# Design review: a nanobody against a DUF3572 domain protein from Rhodospirillales

Target, DUF3572 domain-containing protein: MGVTAKQGSAPQGGAATQAEIVALRALAWLMSDEDRALRFLTASGCDATSLRRRANDPLLLGSVLDVIMEDEASLIEFSAWADLEPAAAARARRLLPGAWSESQLP

Starting nanobody: QVQLVETGGGLVQAGGSLRLSCATSGFDLEINISGWYRQAPGKERELVASILGEILTDYADSVKGRFTISRDNAKNTISLEMNSLKPDDTAVYYCNIEDLIRGGEQNWGQGTQVTVSS

A model of the two together, with the target as the first chain:
């Protein structure tokens, strides 16, 4: 309960993990197009202010990948843009907190 | 090596306009949060505007509708167009990049003075 706050901004102190980098590229891809950005904000319930303040929050980054993976066309298009195999997004998602679905195993 | 250099500050009458520009090097502006902050004497530095991607912008309430942030990845620049300036806008304005790959590391320019006379 002391200085180690429950969350908000992650106190990483160093370089982002590979999973975080994949998700950050996904966020950049979403924010490069007005329609994609609007769909994400609507689906996630985030507003622009909270998204900016949480852009390096691993919980938010996981939700970015969740949104992309819900739509196969988006997943394929993002993966091509990022020069990644489509399976890379799923691997990154599993390494980020807040894994999607009650049936998902940890 | 990273660099941030602000230009475009100066003295302007109330109601006037200025355009601030920030030349950047060593950054990937697509995956960073770019912004402008300001600090008036005796006050804490405050966010004026920020941008992530092409369209995700955030503005302080006191500048909404008057200021516009933009960036140009090809030219490595971040700009702040300031219209309808008020004396309360007088401050040193700082360009900022939050480097998301480096855990949100903050990178700051040297600042440019904006003075709005009545």
């Amino acid at each position: 309960m002391g200085v180690t706050a429950k969350q908000g901004s992650a106190p990483q102190g160093g370089a982002a993990t590979q999973a975080e980098i994949v998700a950050l590229r996904a966020l950049a891809w979403l924010m490069s197009d007005e329609d994609r950005a609007l769909r994400f904000l609507t689906a996630s319930g985030c507003d622009a202010t909270s998204l900016r303040r949480r852009a390096n929050d691993p919980l938010l980054l996981g939700s970015v990948l969740d949104v992309i993976m819900e739509d196969e066309a988006s997943l394929i298009e993002f993966s091509a843009w990022a020069d990644l195999e489509p399976a890379a997004a799923a691997r990154a998602r599993r390494l980020l907190p807040g894994a999607w679905s009650e049936s998902q195993l940890p | 090596q990273v660099q941030l250099v602000e230009t475009g500050g100066g003295l302007v009458q109330a109601g006037g306009s200025l355009r601030l520009s920030c030349a950047t090097s060593g950054f990937d502006l697509e995956i960073n949060i770019s912004g402008w902050y300001r600090q008036a004497p005796g006050k804490e530095r405050e966010l004026v505007a920020s941008i992530l991607g092409e369209i995700l912008t955030d503005y302080a309430d006191s500048v909404k509708g008057r200021f516009t942030i933009s960036r140009d990845n090809a030219k490595n620049t971040i700009s702040l167009e300031m219209n309808s300036l008020k004396p309360d806008d007088t401050a040193v304005y700082y360009c900022n990049i939050e480097d998301l790959i480096r855990g949100g590391e903050q990178n700051w320019g040297q600042g440019t003075q904006v003075t709005v006379s009545s």

## The site and the starting interface

DUF denotes a domain of unknown function, and the sequence shown may be only one domain of the protein. Residues are numbered sequentially along each chain, so nanobody positions do not follow antibody schemes. All structures and binding effects described here were computed, not measured, and would need to be confirmed by experiment.

The site was mostly helical. Target residues L24, L27, A28 and M31 offered a nonpolar strip, with A48, L51 and A55 nearby. Charged and polar groups bordered it: R25, R52, E20, E34, S32 and N56.

In the starting model, the binder's CDR2 did much of the work. Its L52 lay against target L27 and M31, I55 against E34 and A37, and L56 against M31, A48 and L51. E54 paired backbone to backbone with M31 and rested on S32, while D58 hydrogen-bonded to T49. From CDR1, I33 covered R52. From CDR3, L100 touched L24 and A55, and I101 paired through its backbone with A16. This was the first template.

## CDR2 over L27 and M31, with the CDR1 and CDR3 flanks

The first mutant combined L52R and L56F, two CDR2 swaps. Both leucines sat on nonpolar target surface, L52 on L27 and M31, and L56 on M31, A48 and L51. The pair was predicted to be strongly deleterious, and the template stayed as it was. Neither new side chain could be placed reliably in the model. One likely factor was the positive charge that L52R brought to a nonpolar patch, though the two swaps were not separated.

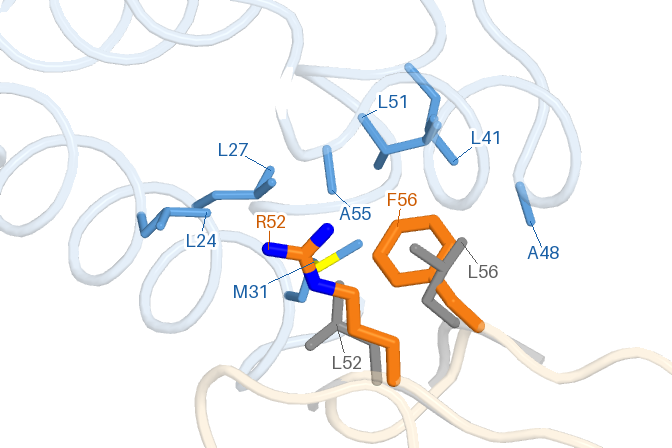
Binder swaps L56F and L52R near target residues L27, M31, A48 and L51, with the old side chains in gray, the new ones in orange and the target's residues in blue. The close-ups each come from a single predicted structure, whose polar contacts are dashed; the description keeps to bonds found in a majority of the models.

The next mutant paired I33L in CDR1 with G104L in CDR3. I33 had covered target R52, while G104 had only grazed N56. This combination was predicted to be deleterious, so neither swap was kept. The model gave no dependable placement for either leucine, and so no contact-based explanation.

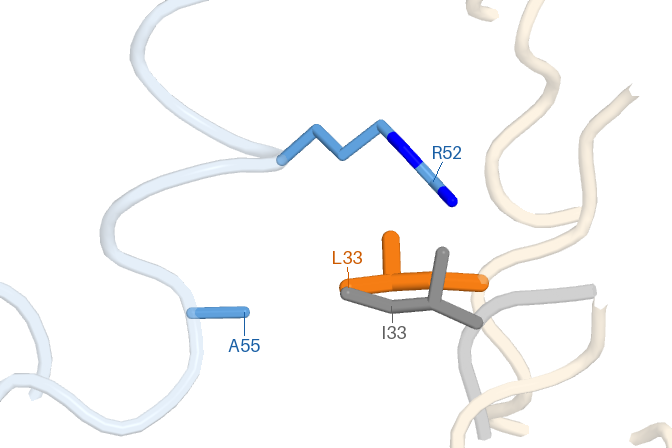
Binder swap I33L beside target residues R52 and A55.

Position 52 was then revisited with L52F, alongside R102K in CDR3. The old L52 touched L27 and M31; R102 made only slight contact with G14. Here the prediction was beneficial, and both swaps were carried into the template. F52 kept L27 and M31 and added A28, while K102 stayed at the edge of G14. Binder I55 also gained contact with M31. The larger aromatic ring probably covered the nonpolar strip more fully, although R102K was never tested apart from it.

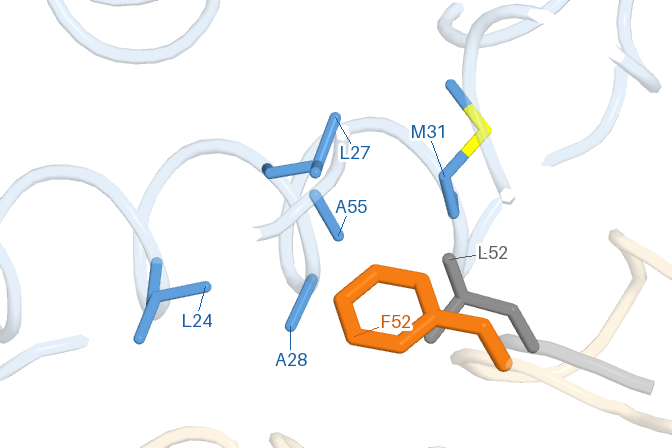
Binder swap L52F over target residues L27, A28 and M31.

## CDR2 and CDR3 between I21 and R52

With F52 and K102 in place, the following mutant carried G53E and I101P. G53 had brushed M31, and I101 still held its backbone pairing with A16. The prediction was strongly deleterious, and the template was unchanged. The binder settled in a different pose, where E53 formed a salt bridge with R25 and lay on A28, while P101 touched I21 and the A16 pairing was gone. Those gains do not explain the poor result. Proline's rigidity may have contributed, but the changed pose makes that hard to judge.

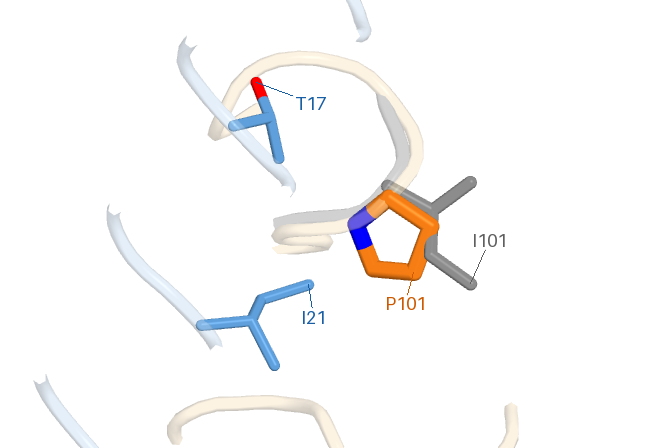
Binder swap I101P near target residues T17 and I21, with the old binder laid onto the new pose.

F52M and D58E came together in the next mutant. F52 covered L27, A28 and M31; D58, in the current template, packed on R52 and formed a salt bridge with it. The pair was predicted to be deleterious and was dropped. M52 kept only L27, E58 merely grazed R52, and I55 lost its contact with M31 as the pose shifted. Glutamate kept the negative charge but is longer than aspartate, which may have upset the fit to R52. The loss at position 52 could have mattered as much.

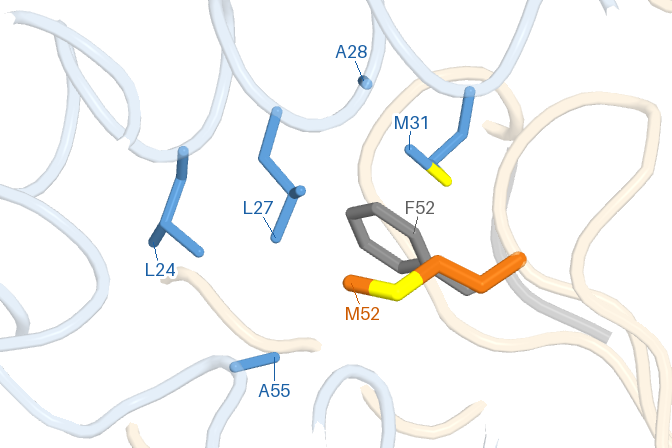
Binder swap F52M near target residues L27, A28 and M31.

Another mutant joined T57Q in CDR2 to I101W in CDR3. T57 had no steady target contact, whereas I101 was paired through its backbone with A16. Predicted to be strongly deleterious, the combination left the template untouched. Neither new residue had a trustworthy placement. Tryptophan's bulk may have been hard to accommodate at position 101, but the model could not show where any clash arose.

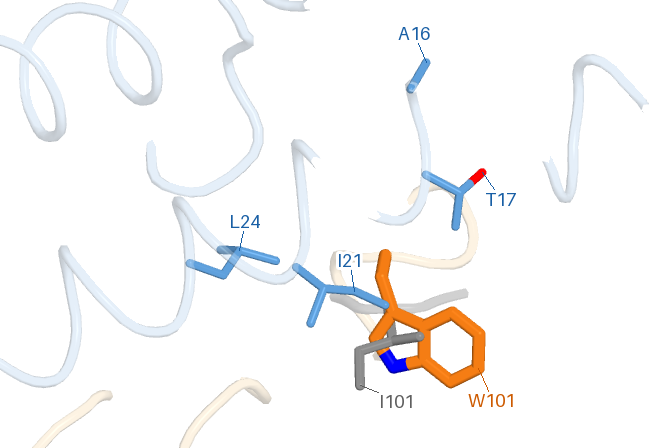
Binder swap I101W near target residues A16, T17, I21 and L24.

L100N and I101L changed two neighbors in CDR3. In the template, L100 lay on L24 and I101 made the backbone pairing with A16. This mutant was predicted to be strongly beneficial, and both swaps joined the template. N100 contacted L24, A55 and N56, while L101 packed against E20, I21 and L24 in place of the A16 pairing. The pose shifted, and binder E30 gained a salt bridge with R25. The new arrangement plausibly matched a polar side chain to N56 and a nonpolar one to I21 and L24, but the swaps' separate contributions remain unknown.

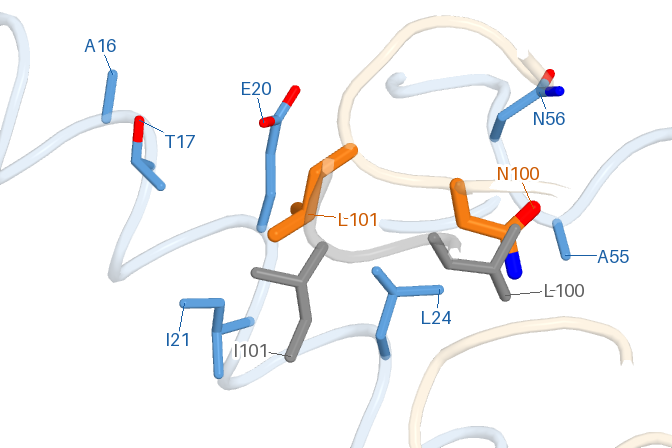
Binder swaps I101L and L100N near target residues E20, I21, L24, A55 and N56.

## E54 at the M31–S32 edge, and its neighbors

The updated template was next tested with E54M and G103I. E54 paired backbone to backbone with M31 and packed on S32; G103 made a backbone hydrogen bond to N56. Together the swaps were predicted to be strongly deleterious and were not retained. M54 kept both of the old contacts, but I103 lost the hydrogen bond and only skimmed N56. Adding a bulky side chain where glycine had none may have disturbed that close approach, though the loss of charge at position 54 cannot be excluded.

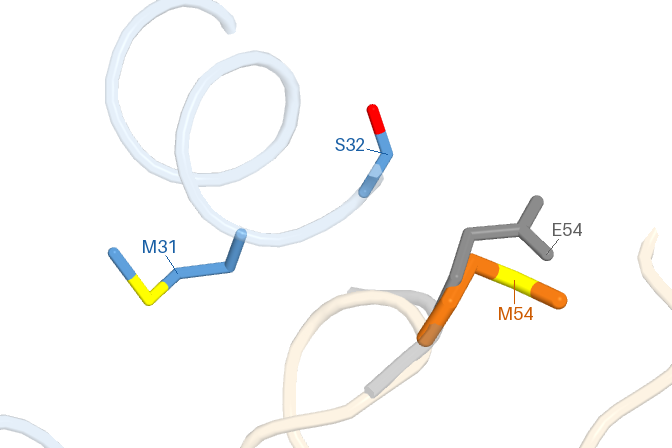
Binder swap E54M beside target residues M31 and S32.

I31D and D58I then altered CDR1 and CDR2 together. I31 rested on L24 and R25, and D58 held its salt bridge with R52. The outcome was predicted to be strongly deleterious, leaving the template in place. Neither replacement could be positioned with confidence. Isoleucine carries no charge to pair with R52, a likely weakness of D58I, but the effect of I31D was not isolated.

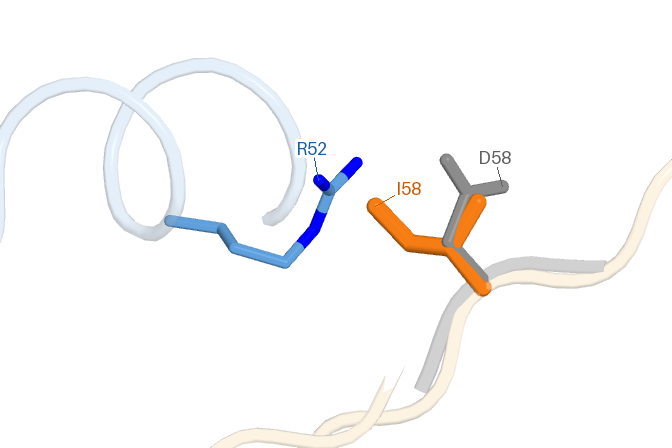
Binder swap D58I near target residue R52, with the variant laid onto the earlier design's pose.

A further CDR2 mutant used F52L and E54G. F52 spanned L27, A28 and M31, while E54 combined the M31 backbone pairing with contact on S32. It was predicted to be strongly deleterious, so F52 and E54 stayed. L52 only grazed A55, G54 kept the backbone pairing but lost S32, and L101 no longer touched E20. Leucine's smaller, non-aromatic side chain probably covered the strip less well, with the missing E54 side chain as a second possible cause.

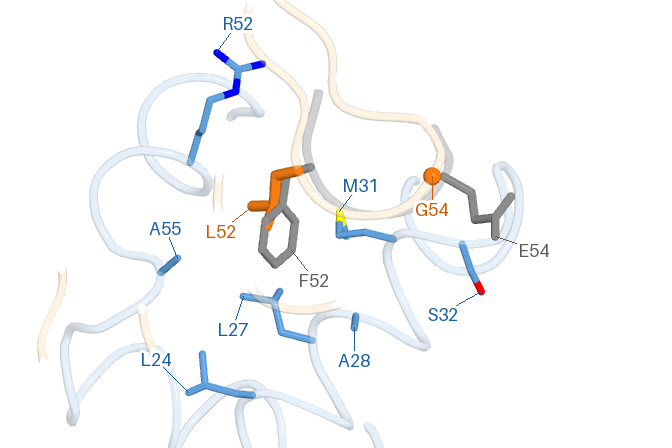
Binder swaps F52L and E54G near target residues L27, A28, M31, S32 and A55.

## CDR1 and CDR3 around L24, and the E54 loop

I31L and N100L placed leucines in CDR1 and CDR3. I31 had packed on L24 and R25, and N100 on L24, A55 and N56. The combination was predicted to be strongly deleterious and went no further. L31 kept R25 but lost L24; L100 kept L24 and N56 but lost A55. The E30–R25 salt bridge also disappeared, as did L101's contacts with E20 and L24. Losing asparagine's polarity beside N56 may have hurt, but the damage was too widespread to assign to one swap.

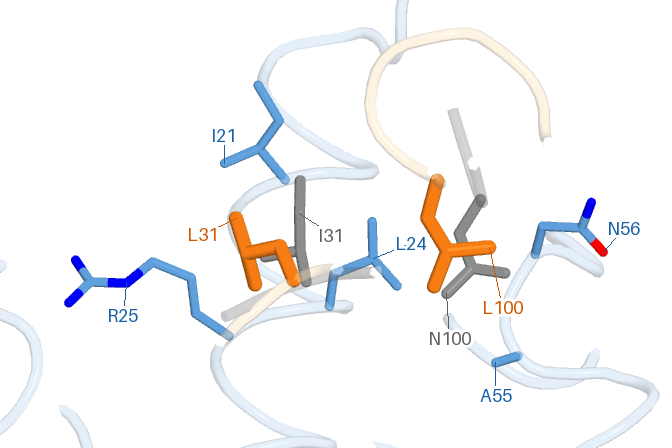
Binder swaps N100L and I31L near target residues L24, R25, A55 and N56.

The next mutant carried I55R in CDR2 and G103L in CDR3. I55 paired with M31 through the backbone and packed on M31 and E34; G103 supplied the backbone hydrogen bond to N56. Again the prediction was strongly deleterious, and the template did not change. The R55 side chain hydrogen-bonded to the backbone of S32 and packed on it, but L103 only skimmed N56. F52 lost M31, and E54 lost both its M31 pairing and its S32 contact. A long, charged side chain was probably a poor substitute for isoleucine beside M31, although G103L may have shared the blame.

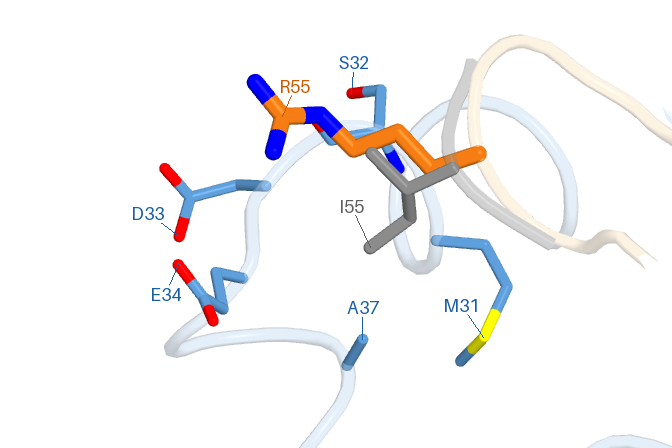
Binder swap I55R near target residues M31, S32 and E34.

I31K was tried with E54H. I31 still covered L24 and R25, and E54 still held M31 and S32. This pair was predicted to be strongly deleterious, and neither swap was adopted. No reliable placement emerged for either one. Lysine near R25 would set two positive charges close together, a plausible liability, while the effect of E54H could not be judged separately.

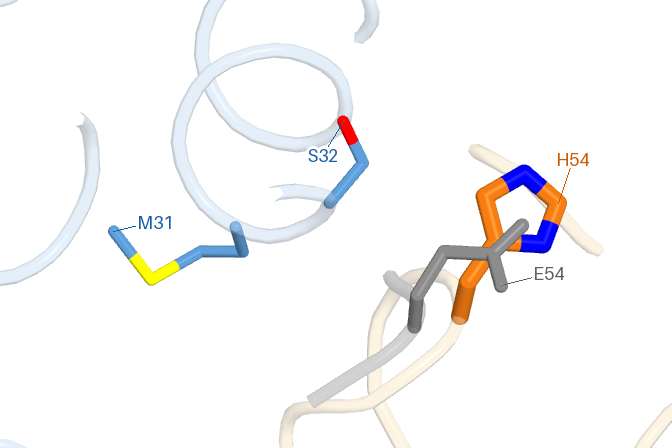
Binder swap E54H near target residues M31 and S32, with the variant laid onto the earlier design's pose.

E54G returned in another mutant, this time with N100T. E54 contributed the M31 pairing and S32 contact, and N100 touched L24, A55 and N56. The result was predicted to be strongly deleterious, and the template held. G54 only brushed M31, and T100 retained L24 alone. T57 gained a backbone hydrogen bond to R52, which evidently did not compensate. Threonine's shorter side chain may have been unable to replace asparagine's contacts, but the change at E54 was equally in play.

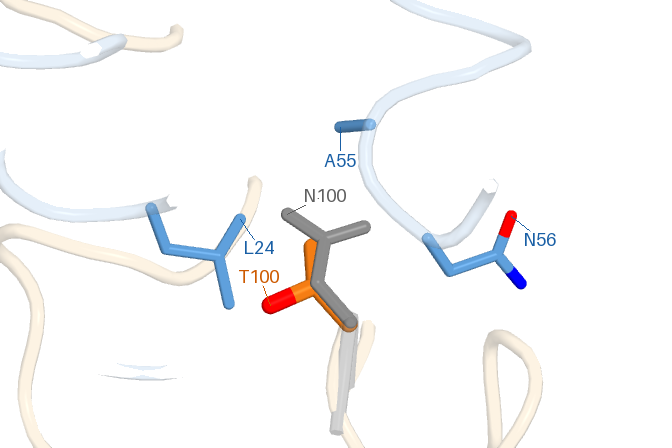
Binder swap N100T near target residues L24, A55 and N56.

## L56 beside L51, and I33 on R52

L56I and N100Q made subtler changes. L56 packed on M31, A48 and L51, and N100 on L24, A55 and N56. Even so, the mutant was predicted to be strongly deleterious and was set aside. I56 reproduced all three of L56's contacts. Q100 kept L24 and hydrogen-bonded to N56 but lost A55, and G103 gained a backbone pairing with G14. Elsewhere, the E30–R25 salt bridge, F52's contact with A28 and I55's backbone pairing with M31 were lost. Glutamine's extra length may have disturbed the CDR3 fit, though L56I was not ruled out as a cause.

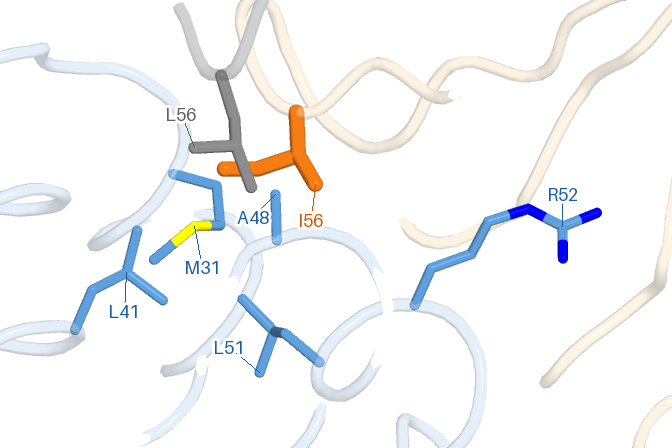
Binder swap L56I near target residues M31, A48 and L51.

One more mutant brought back I33L, now with G104P. I33 packed on R52, and G104 only grazed N56. It was predicted to be strongly deleterious, and the template stood. Both new residues kept the contacts of the old ones, so the contacts do not explain the result. Proline's restriction of the CDR3 backbone is one possibility.

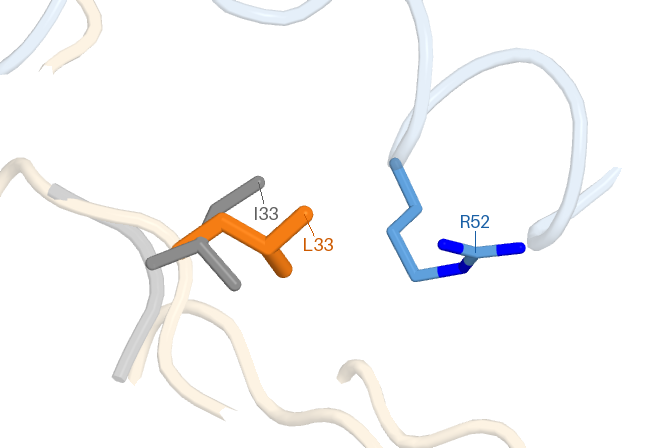
Binder swap I33L beside target residue R52.

## The final design

The best design was therefore the template carrying L52F, R102K, L100N and I101L. Overall, it was predicted to be strongly beneficial relative to the start, with a confidently modelled interface.

Final nanobody: QVQLVETGGGLVQAGGSLRLSCATSGFDLEINISGWYRQAPGKERELVASIFGEILTDYADSVKGRFTISRDNAKNTISLEMNSLKPDDTAVYYCNIEDNLKGGEQNWGQGTQVTVSS

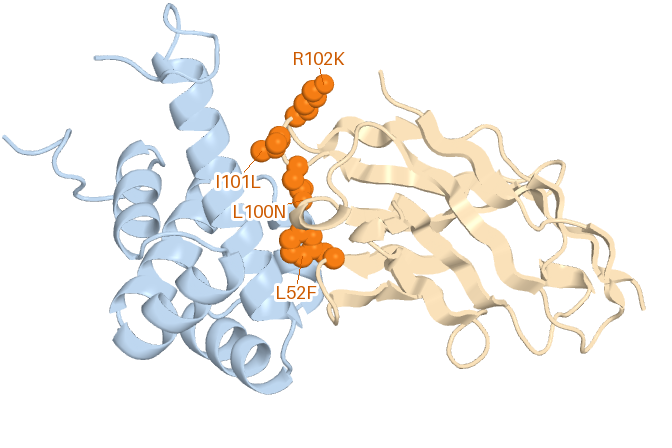
The whole final complex, with the target in pale blue, the binder in pale orange and the side chains that differ from the start as orange spheres.

## What this target wants from a binder

The predictions favored a broad nonpolar side chain at binder position 52, over L27, A28 and M31. Phenylalanine did best; arginine, methionine and a return to leucine all fared worse, each alongside another swap. Nearby, I55 and L56 suited the surface around M31, and the mutants that changed them lost out.

In CDR3, the favored pair was N100, beside L24, A55 and N56, with L101 against E20, I21 and L24. Leucine, threonine and glutamine at 100 all appeared in losing mutants, as did proline and tryptophan at 101. Glycine looked worth keeping at 103, where it made a backbone hydrogen bond to N56, and at 104, though neither position was tested alone.

Charge mattered at the rim. D58 paired with R52, and neither glutamate nor isoleucine was a successful replacement in the combinations tried. E30 paired with R25, and I31 packed beside it; aspartate, leucine and lysine at 31 all came in losing pairs. I33 on R52 and E54 at M31 and S32 are also best left alone until single swaps say otherwise.

The predictions therefore advise against putting charge over the L27–M31 strip, shrinking the side chain at 52, or adding bulk at 103. Preserved contacts were no guarantee of a good result, so swaps that look harmless in a model still deserve testing one at a time.